A binder for this site has to cover exposed hydrophobic side chains on a set of β-strands while accommodating the lysines and arginines beside them. The target is an ATP synthase F1 complex delta/epsilon subunit N-terminal domain-containing protein from Bacteria candidate phyla, and the binder is a helical, 93-residue minibinder.

Target: MAEQPRFKVKVFSPYQTFYKGTALSLSAQNATGPFDVLFNHGNFFTLISPGIVRVDTGYDTVEIEVTRGIMRVADNNVTLFANV

Starting binder: GEDEFEKYLDEIAKNGSPDPMKDLIEMLIELAMMIQNKAEGATDEKEAKKLRKARKKVIKELKKLKKKAKKMSEEQLAQFLFDLAVEIMEAIQ

Predicted starting complex, target first:
């Protein structure tokens, strides 16, 4: 059975790390609504709207409740800085 | 200070620190590059001026990092840089 491709995810506040590892998918929300990030997602920057950011690690789901944030998606890397 | 800040940057480059400061600085640099590209492609001069102003602010604050590091804790500096990134994104959206 072929393994699903993975991308790197870092989720921080200015004071701590909430997650650093790999993921099969990430779901989040911005001003236009909910969106998903998968392997080879196109490059973009976005503000993150209040809500839950979910990281599917393939082993479990990491949920981070965010009040505001900024996310960069590029080169199979996701970096999110957020307040909770 | 100054010498410690440069050693700090070198350590991050070598070791891949979990320290969010490096990633935040990189994010701001990448944001400035994105804004420049967007400004070069803008056909509306009012939009282009807004983008150039935002980029200028990012560059200005990044040039001040060593000086700010003398006056702020690492946590205070990280919070400042995060707030700057959010402010800039709000200004250009």
């Amino acid at each position: 059975m072929a393994e699903q491709p993975r991308f790197k995810v870092k989720v921080f506040s200015p004071y701590q790390t909430f997650y650093k590892g790999t993921a099969l998918s990430l779901s989040a929300q911005n001003a236009t609504g909910p969106f998903d990030v998968l392997f080879n997602h196109g490059n973009f920057f976005t503000l993150i709207s209040p809500g839950i950011v979910r990281v599917d690690t393939g082993y479990d789901t990491v949920e981070i409740e965010v009040t505001r944030g900024i996310m960069r998606v590029a080169d199979n890397n996701v970096t999110l800085f957020a307040n909770v | 200070g100054e010498d410690e800040f440069e050693k700090y940057l070198d350590e991050i480059a070598k070791n891949g620190s979990p320290d969010p400061m490096k990633d935040l600085i990189e994010m701001l640099i990448e944001l400035a590059m994105m804004i420049q590209n967007k400004a070069e492609g803008a056909t509306d001069e009012k939009e282009a001026k807004k983008l150039r102003k935002a980029r200028k602010k990012v560059i200005k604050e990044l040039k001040k990092l060593k000086k700010k590091a003398k006056k702020m804790s690492e946590e205070q500096l990280a919070q400042f840089l995060f707030d700057l990134a959010v402010e800039i994104m709000e200004a250009i959206q």

Every structure and outcome here is computed, with nothing measured in a lab. Each variant is made from and compared with the incumbent, the best design so far, initially the starting binder. Residues belong to the binder unless identified as the target's.

## Variant 1

Problem: How is binding expected to change with E30R, E75Q, V86T and E90Y?

Solution: It is likely impaired. In the incumbent, E30 forms a salt bridge with target R72, E75 rests against target Y15, and V86 and E90 only graze the site. Arginine at 30 may repel its former partner, but the variant has no reliable pose to confirm this.

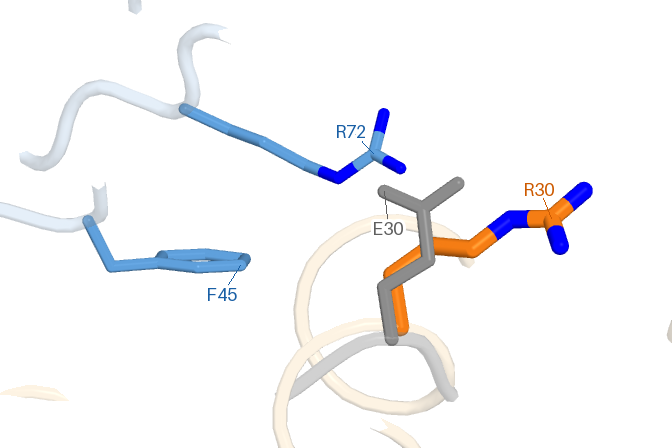
E30R beside target F45 and R72, with the old side chain gray, the new one orange and target residues blue. The close-ups each come from a single predicted structure, whose polar contacts are dashed; only those that persist from model to model count as bonds in the text.

## Variant 2

Problem: Do P20Q, L24Y, E75D and F82Y weaken or strengthen the association?

Solution: They weaken it, by prediction. P20 and L24 normally cover target F12 and F81 respectively, while F82 nestles among target R68, I70, F81, A82 and N83. Adding polar groups at all three positions could make burial costlier, though the new contacts are uncertain.

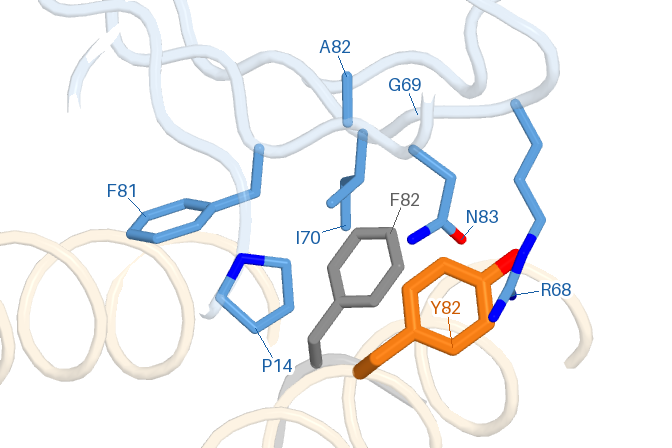
F82Y, laid onto the incumbent's pose, near target R68, I70, F81 and N83.

## Variant 3

Problem: After D23G, M27Y, E90R and Q93K, does the binder hold the target more or less avidly?

Solution: Less avidly, the prediction suggests. The edits remove the D23 salt bridge to target K10 and replace M27, which lies across target F45, I70, T79 and F81. No dependable pose emerges. A rigid ring at 27, a helix-loosening glycine and extra positive charge near a basic site are all possible causes.

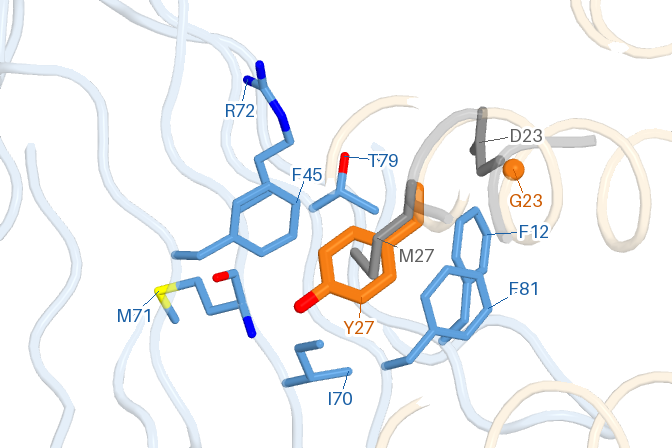
M27Y and D23G, laid onto the incumbent's pose, with target F12, F45, I70, T79 and F81.

## Variant 4

Problem: Would L24Y, Q79L, A85V and Q93E be worth keeping for binding?

Solution: No, predicted binding declines. In the incumbent, L24 meets target F81, Q79 meets target P14, and the small A85 sits against target I70. Larger side chains at 24 and 85 might crowd the interface, but the variant cannot be placed well enough to tell.

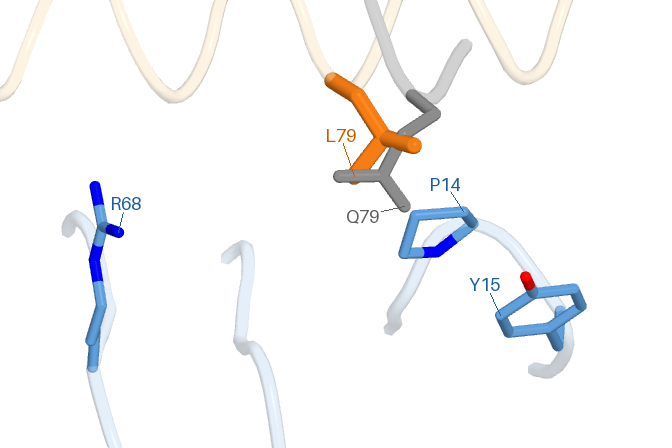
Q79L with target P14, Y15 and R68.

## Variant 5

Problem: What is the best estimate of how A32L, Q36G, A78M and M89Q affect binding?

Solution: They weaken it, by the computed estimate. A32 and Q36 make no lasting target contact, A78 touches target P14, and M89 spans target F45, T46, L47 and I70. A polar amide may suit that largely hydrophobic patch poorly, although the pose is unresolved and no edit is isolated.

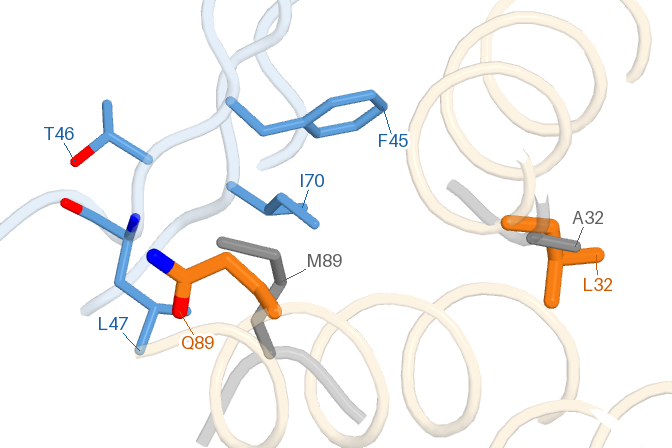
M89Q and A32L, laid onto the incumbent's pose, with target F45, T46, L47 and I70.

## Variant 6

Problem: Would you expect E30A, L31E, D83N and Q93N to help the binder engage?

Solution: No, they are predicted to hinder engagement. E30 and D83 give up the charges that pair with target R72 and R68, and a carboxylate replaces the leucine lying on target F45. Any of these could contribute; where the new side chains settle is unclear.

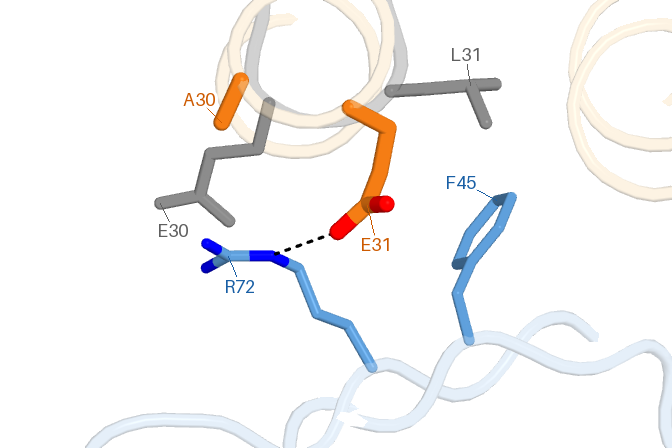
L31E and E30A beside target F45 and R72.

## Variant 7

Problem: What binding outcome is expected from M89W alone?

Solution: Predicted binding is impaired relative to the incumbent. Methionine is flexible enough to follow the surface formed by target F45, T46, L47 and I70, whereas the tryptophan variant finds no convincing pose. Since tryptophan is also hydrophobic, shape probably matters here as well as oiliness.

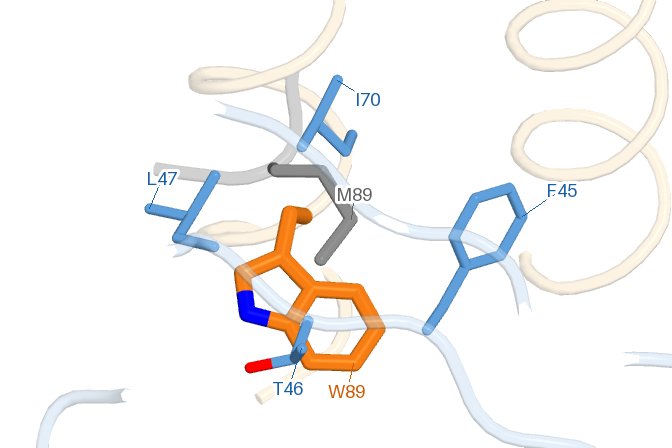
M89W with target F45, T46, L47 and I70.

## Variant 8

Problem: Does F82Y by itself strengthen or weaken the association?

Solution: It weakens the modelled association. The only addition is a hydroxyl, on a ring surrounded by target R68, I70, F81, A82 and N83, yet no trustworthy pose results. That hydroxyl may lack room or a hydrogen-bond partner, which could also have hurt variant 2.

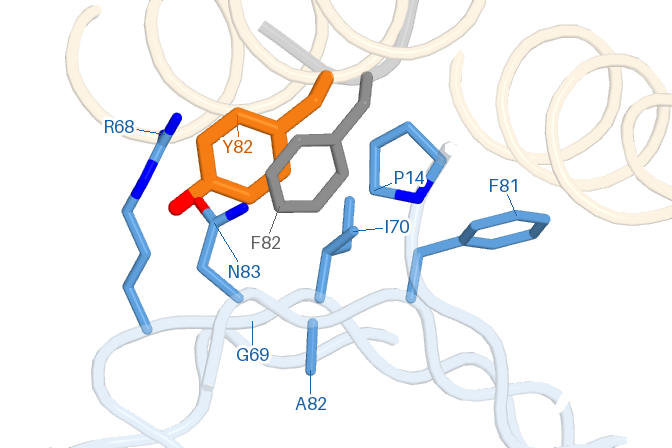
F82Y, laid onto the incumbent's pose, among target R68, I70, F81, A82 and N83.

## Variant 9

Problem: After L24K, E30K, Q79S and E90M, is binding more or less avid?

Solution: Less avid, as computed. One lysine replaces the leucine on target F81, another replaces the acid paired with target R72, and serine shortens the side chain touching target P14. Charge burial and repulsion are plausible costs, though the variant's placement is uncertain.

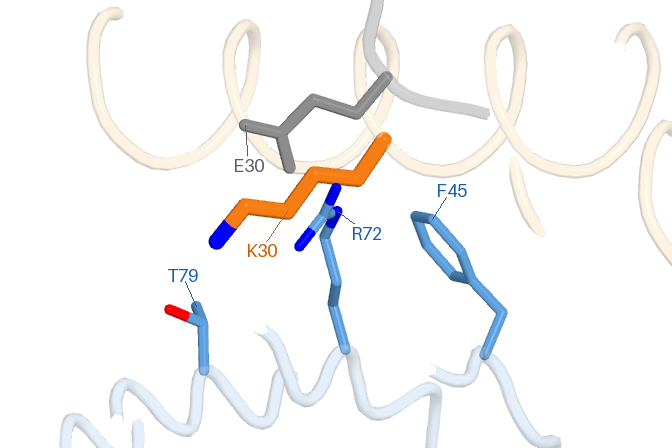
E30K, laid onto the incumbent's pose, near target F45, R72 and T79.

## Variant 10

Problem: If P20I, M27L, Q79I and A85L were adopted, would they be worth keeping?

Solution: No, binding is expected to decline. M27 and A85 both contact target I70 in the incumbent, while P20 and Q79 touch target F12 and P14. Every replacement is hydrophobic, so their branched shapes may simply fit badly. Without a settled pose, the cause stays open.

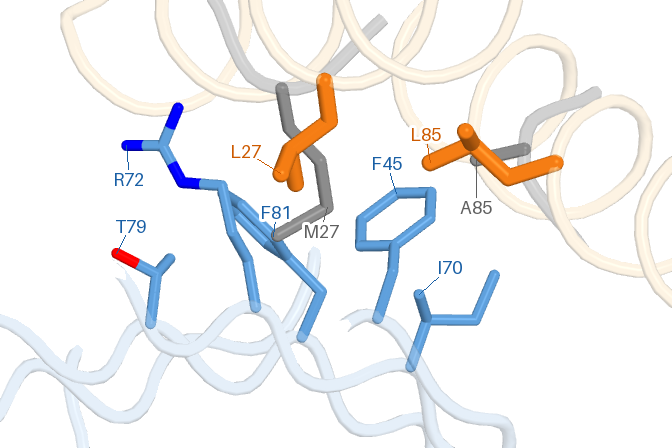
M27L and A85L with target F45, I70, T79 and F81.

## Variant 11

Problem: At best estimate, does E30L strengthen, weaken or preserve binding?

Solution: It weakens binding, by this prediction. E30 both lies against target R72 and pairs with its charge; leucine cannot form that salt bridge, and its placement is unresolved. Together with the arginine, alanine and lysine variants, this lone edit suggests that position 30 needs its negative charge.

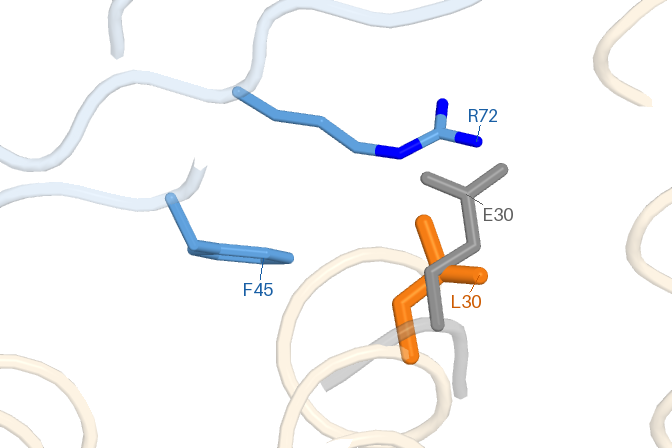
E30L beside target F45 and R72.

## Variant 12

Problem: Would you expect D23N, M34Q, A78M and V86Y to help the binder engage?

Solution: Yes, they are predicted to help greatly, and this variant becomes the incumbent. N23 trades the salt bridge with target K10 for a hydrogen bond, keeps its contact with target F81 and adds target F12. Q34 rests on target F45, which M34 only brushed.

M78 reaches beyond target P14 to F81, and Y86 covers target L47, R68, G69 and I70, where valine made only glancing contact. Fuller coverage probably explains the gain, but no single edit can claim it; A78M also appears in the losing variant 5.

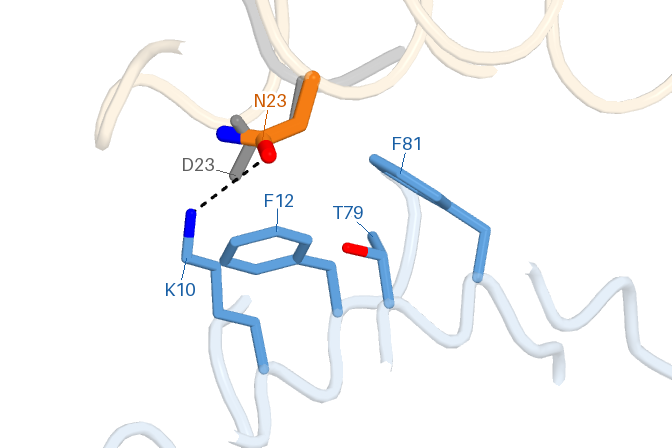
D23N with target K10, F12, T79 and F81.

## Variant 13

Problem: How is binding expected to change with A54V, K66A, D83H and Y86I?

Solution: It is likely improved in the prediction, and all four edits carry forward. Positions 54 and 66, on helix 3, have no lasting target contact before or after. H83 loses the salt bridge to target R68, and I86 retains target R68 and I70 from the tyrosine's broader footprint.

Elsewhere, E90 takes up a salt bridge with target R68 and Q79 hydrogen-bonds to target Y15, while M78 leaves target F81 and F82 leaves target R68. The new polar pairings may compensate, but these mixed changes do not clearly explain the gain.

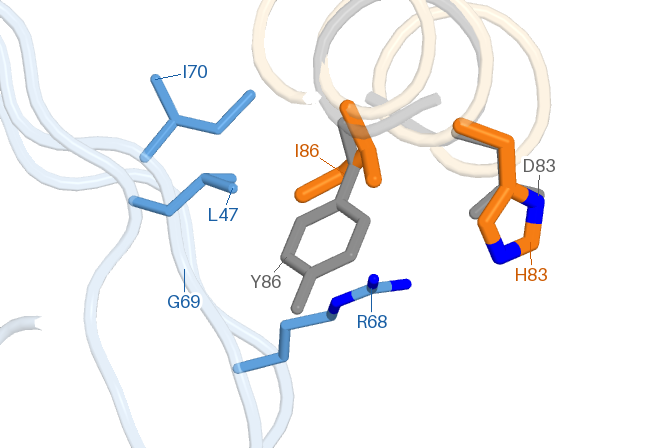
Y86I and D83H with target L47, R68, G69 and I70.

## Variant 14

Problem: Does D19E weaken or strengthen the association?

Solution: It strengthens the predicted association and joins the incumbent. On helix 2, D19 forms a salt bridge with target K20. E19 bridges to both target K10 and K20 and lies against target F12 and K20, while M78 regains target F81. The extra methylene probably gives the same charge a more useful reach.

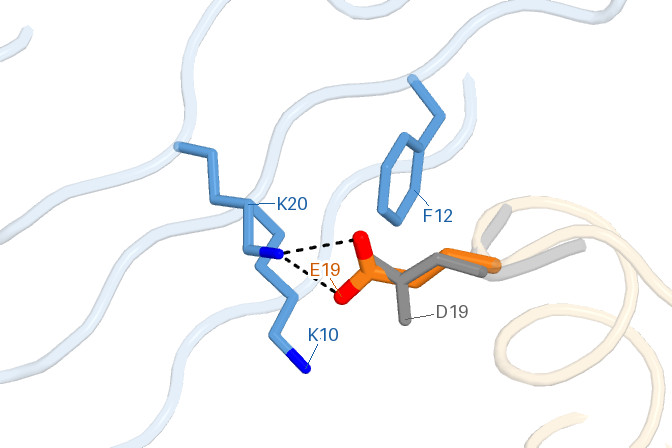
D19E with target K10, F12 and K20.

## Variant 15

Problem: After P20T, L31I, E90A and Q93V, does the binder hold on more or less avidly?

Solution: Far less avidly, by prediction, so the incumbent stays. Alanine cannot keep the E90 salt bridge to target R68. The other edits put β-branched residues where P20, L31 and Q93 touch target F12, F45 and L47 respectively. Lost charge pairing and altered packing may both matter, but there is no reliable pose to inspect.

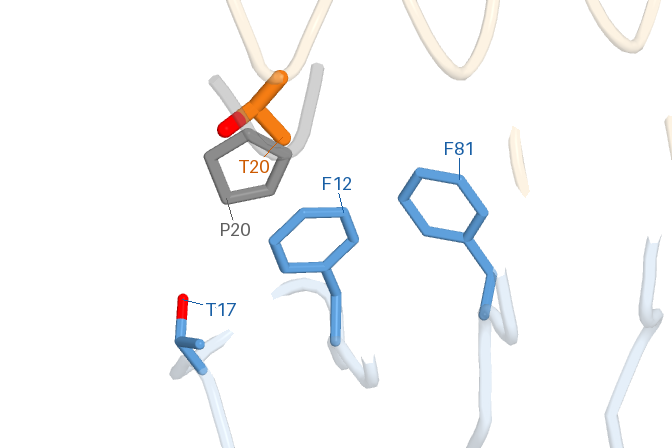
P20T near target F12, T17 and F81.

## Variant 16

Problem: Would E75D, M78F, I86V and E90L be worth keeping for binding?

Solution: No, predicted binding declines sharply, and the edits are dropped. D75 still touches target Y15, and F78 adds target S13 to its contacts with target P14 and F81. However, V86 loses target R68, and L90 exchanges the salt bridge with that arginine for contact with target L47.

Elsewhere, Q34 gains contact with target F45, but N23 and M27 lose target T79, and F82 loses target A82. Releasing target R68 is a plausible cause, although no edit is tested alone.

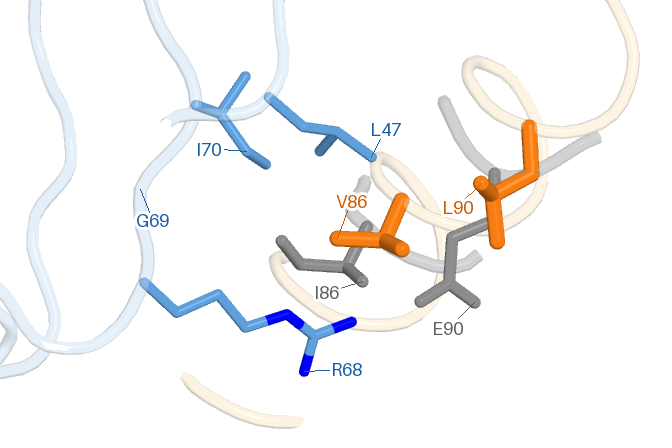
I86V and E90L with target L47, R68, G69 and I70.

## The resulting design

The overall best is variant 14, predicted to bind far better than the start. It carries D19E, D23N, M34Q, A54V, K66A, A78M, D83H and V86I.

Final binder: GEDEFEKYLDEIAKNGSPEPMKNLIEMLIELAMQIQNKAEGATDEKEAKKLRKVRKKVIKELKKLAKKAKKMSEEQLMQFLFHLAIEIMEAIQ

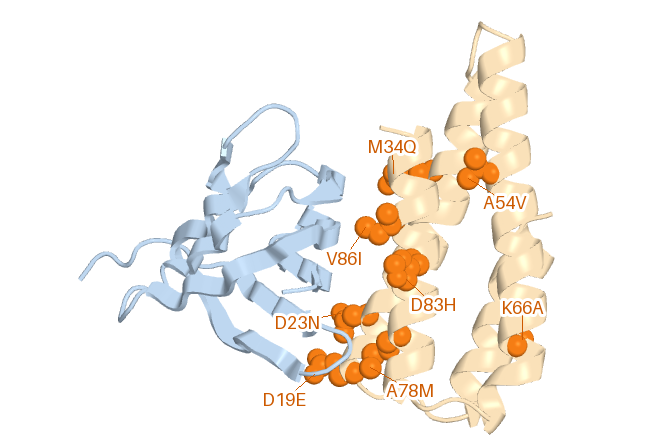
The whole final complex, with the target pale blue, the binder pale orange and side chains that differ from the start as orange spheres.

The predictions favor a closely fitted hydrophobic face on helices 2 and 4. L24, M27, L31, F82 and M89 cover the patch around target F45, I70 and F81, with P20 on target F12. Single edits support phenylalanine over tyrosine at 82 and methionine over tryptophan at 89. Methionine at 78, asparagine at 23 and a side chain larger than valine at 86 are also favored, though only as parts of combined edits.

Around that face, the predictions favor acids that reach the target's basic residues: E19 for target K10 and K20, E30 for target R72, and E90 for target R68. The first two rest on single edits, while the third is inferred from grouped ones. The changes to avoid, by these predictions, are removing or reversing those charges, putting polar groups into the hydrophobic center, and adding bulk where a side chain already fits.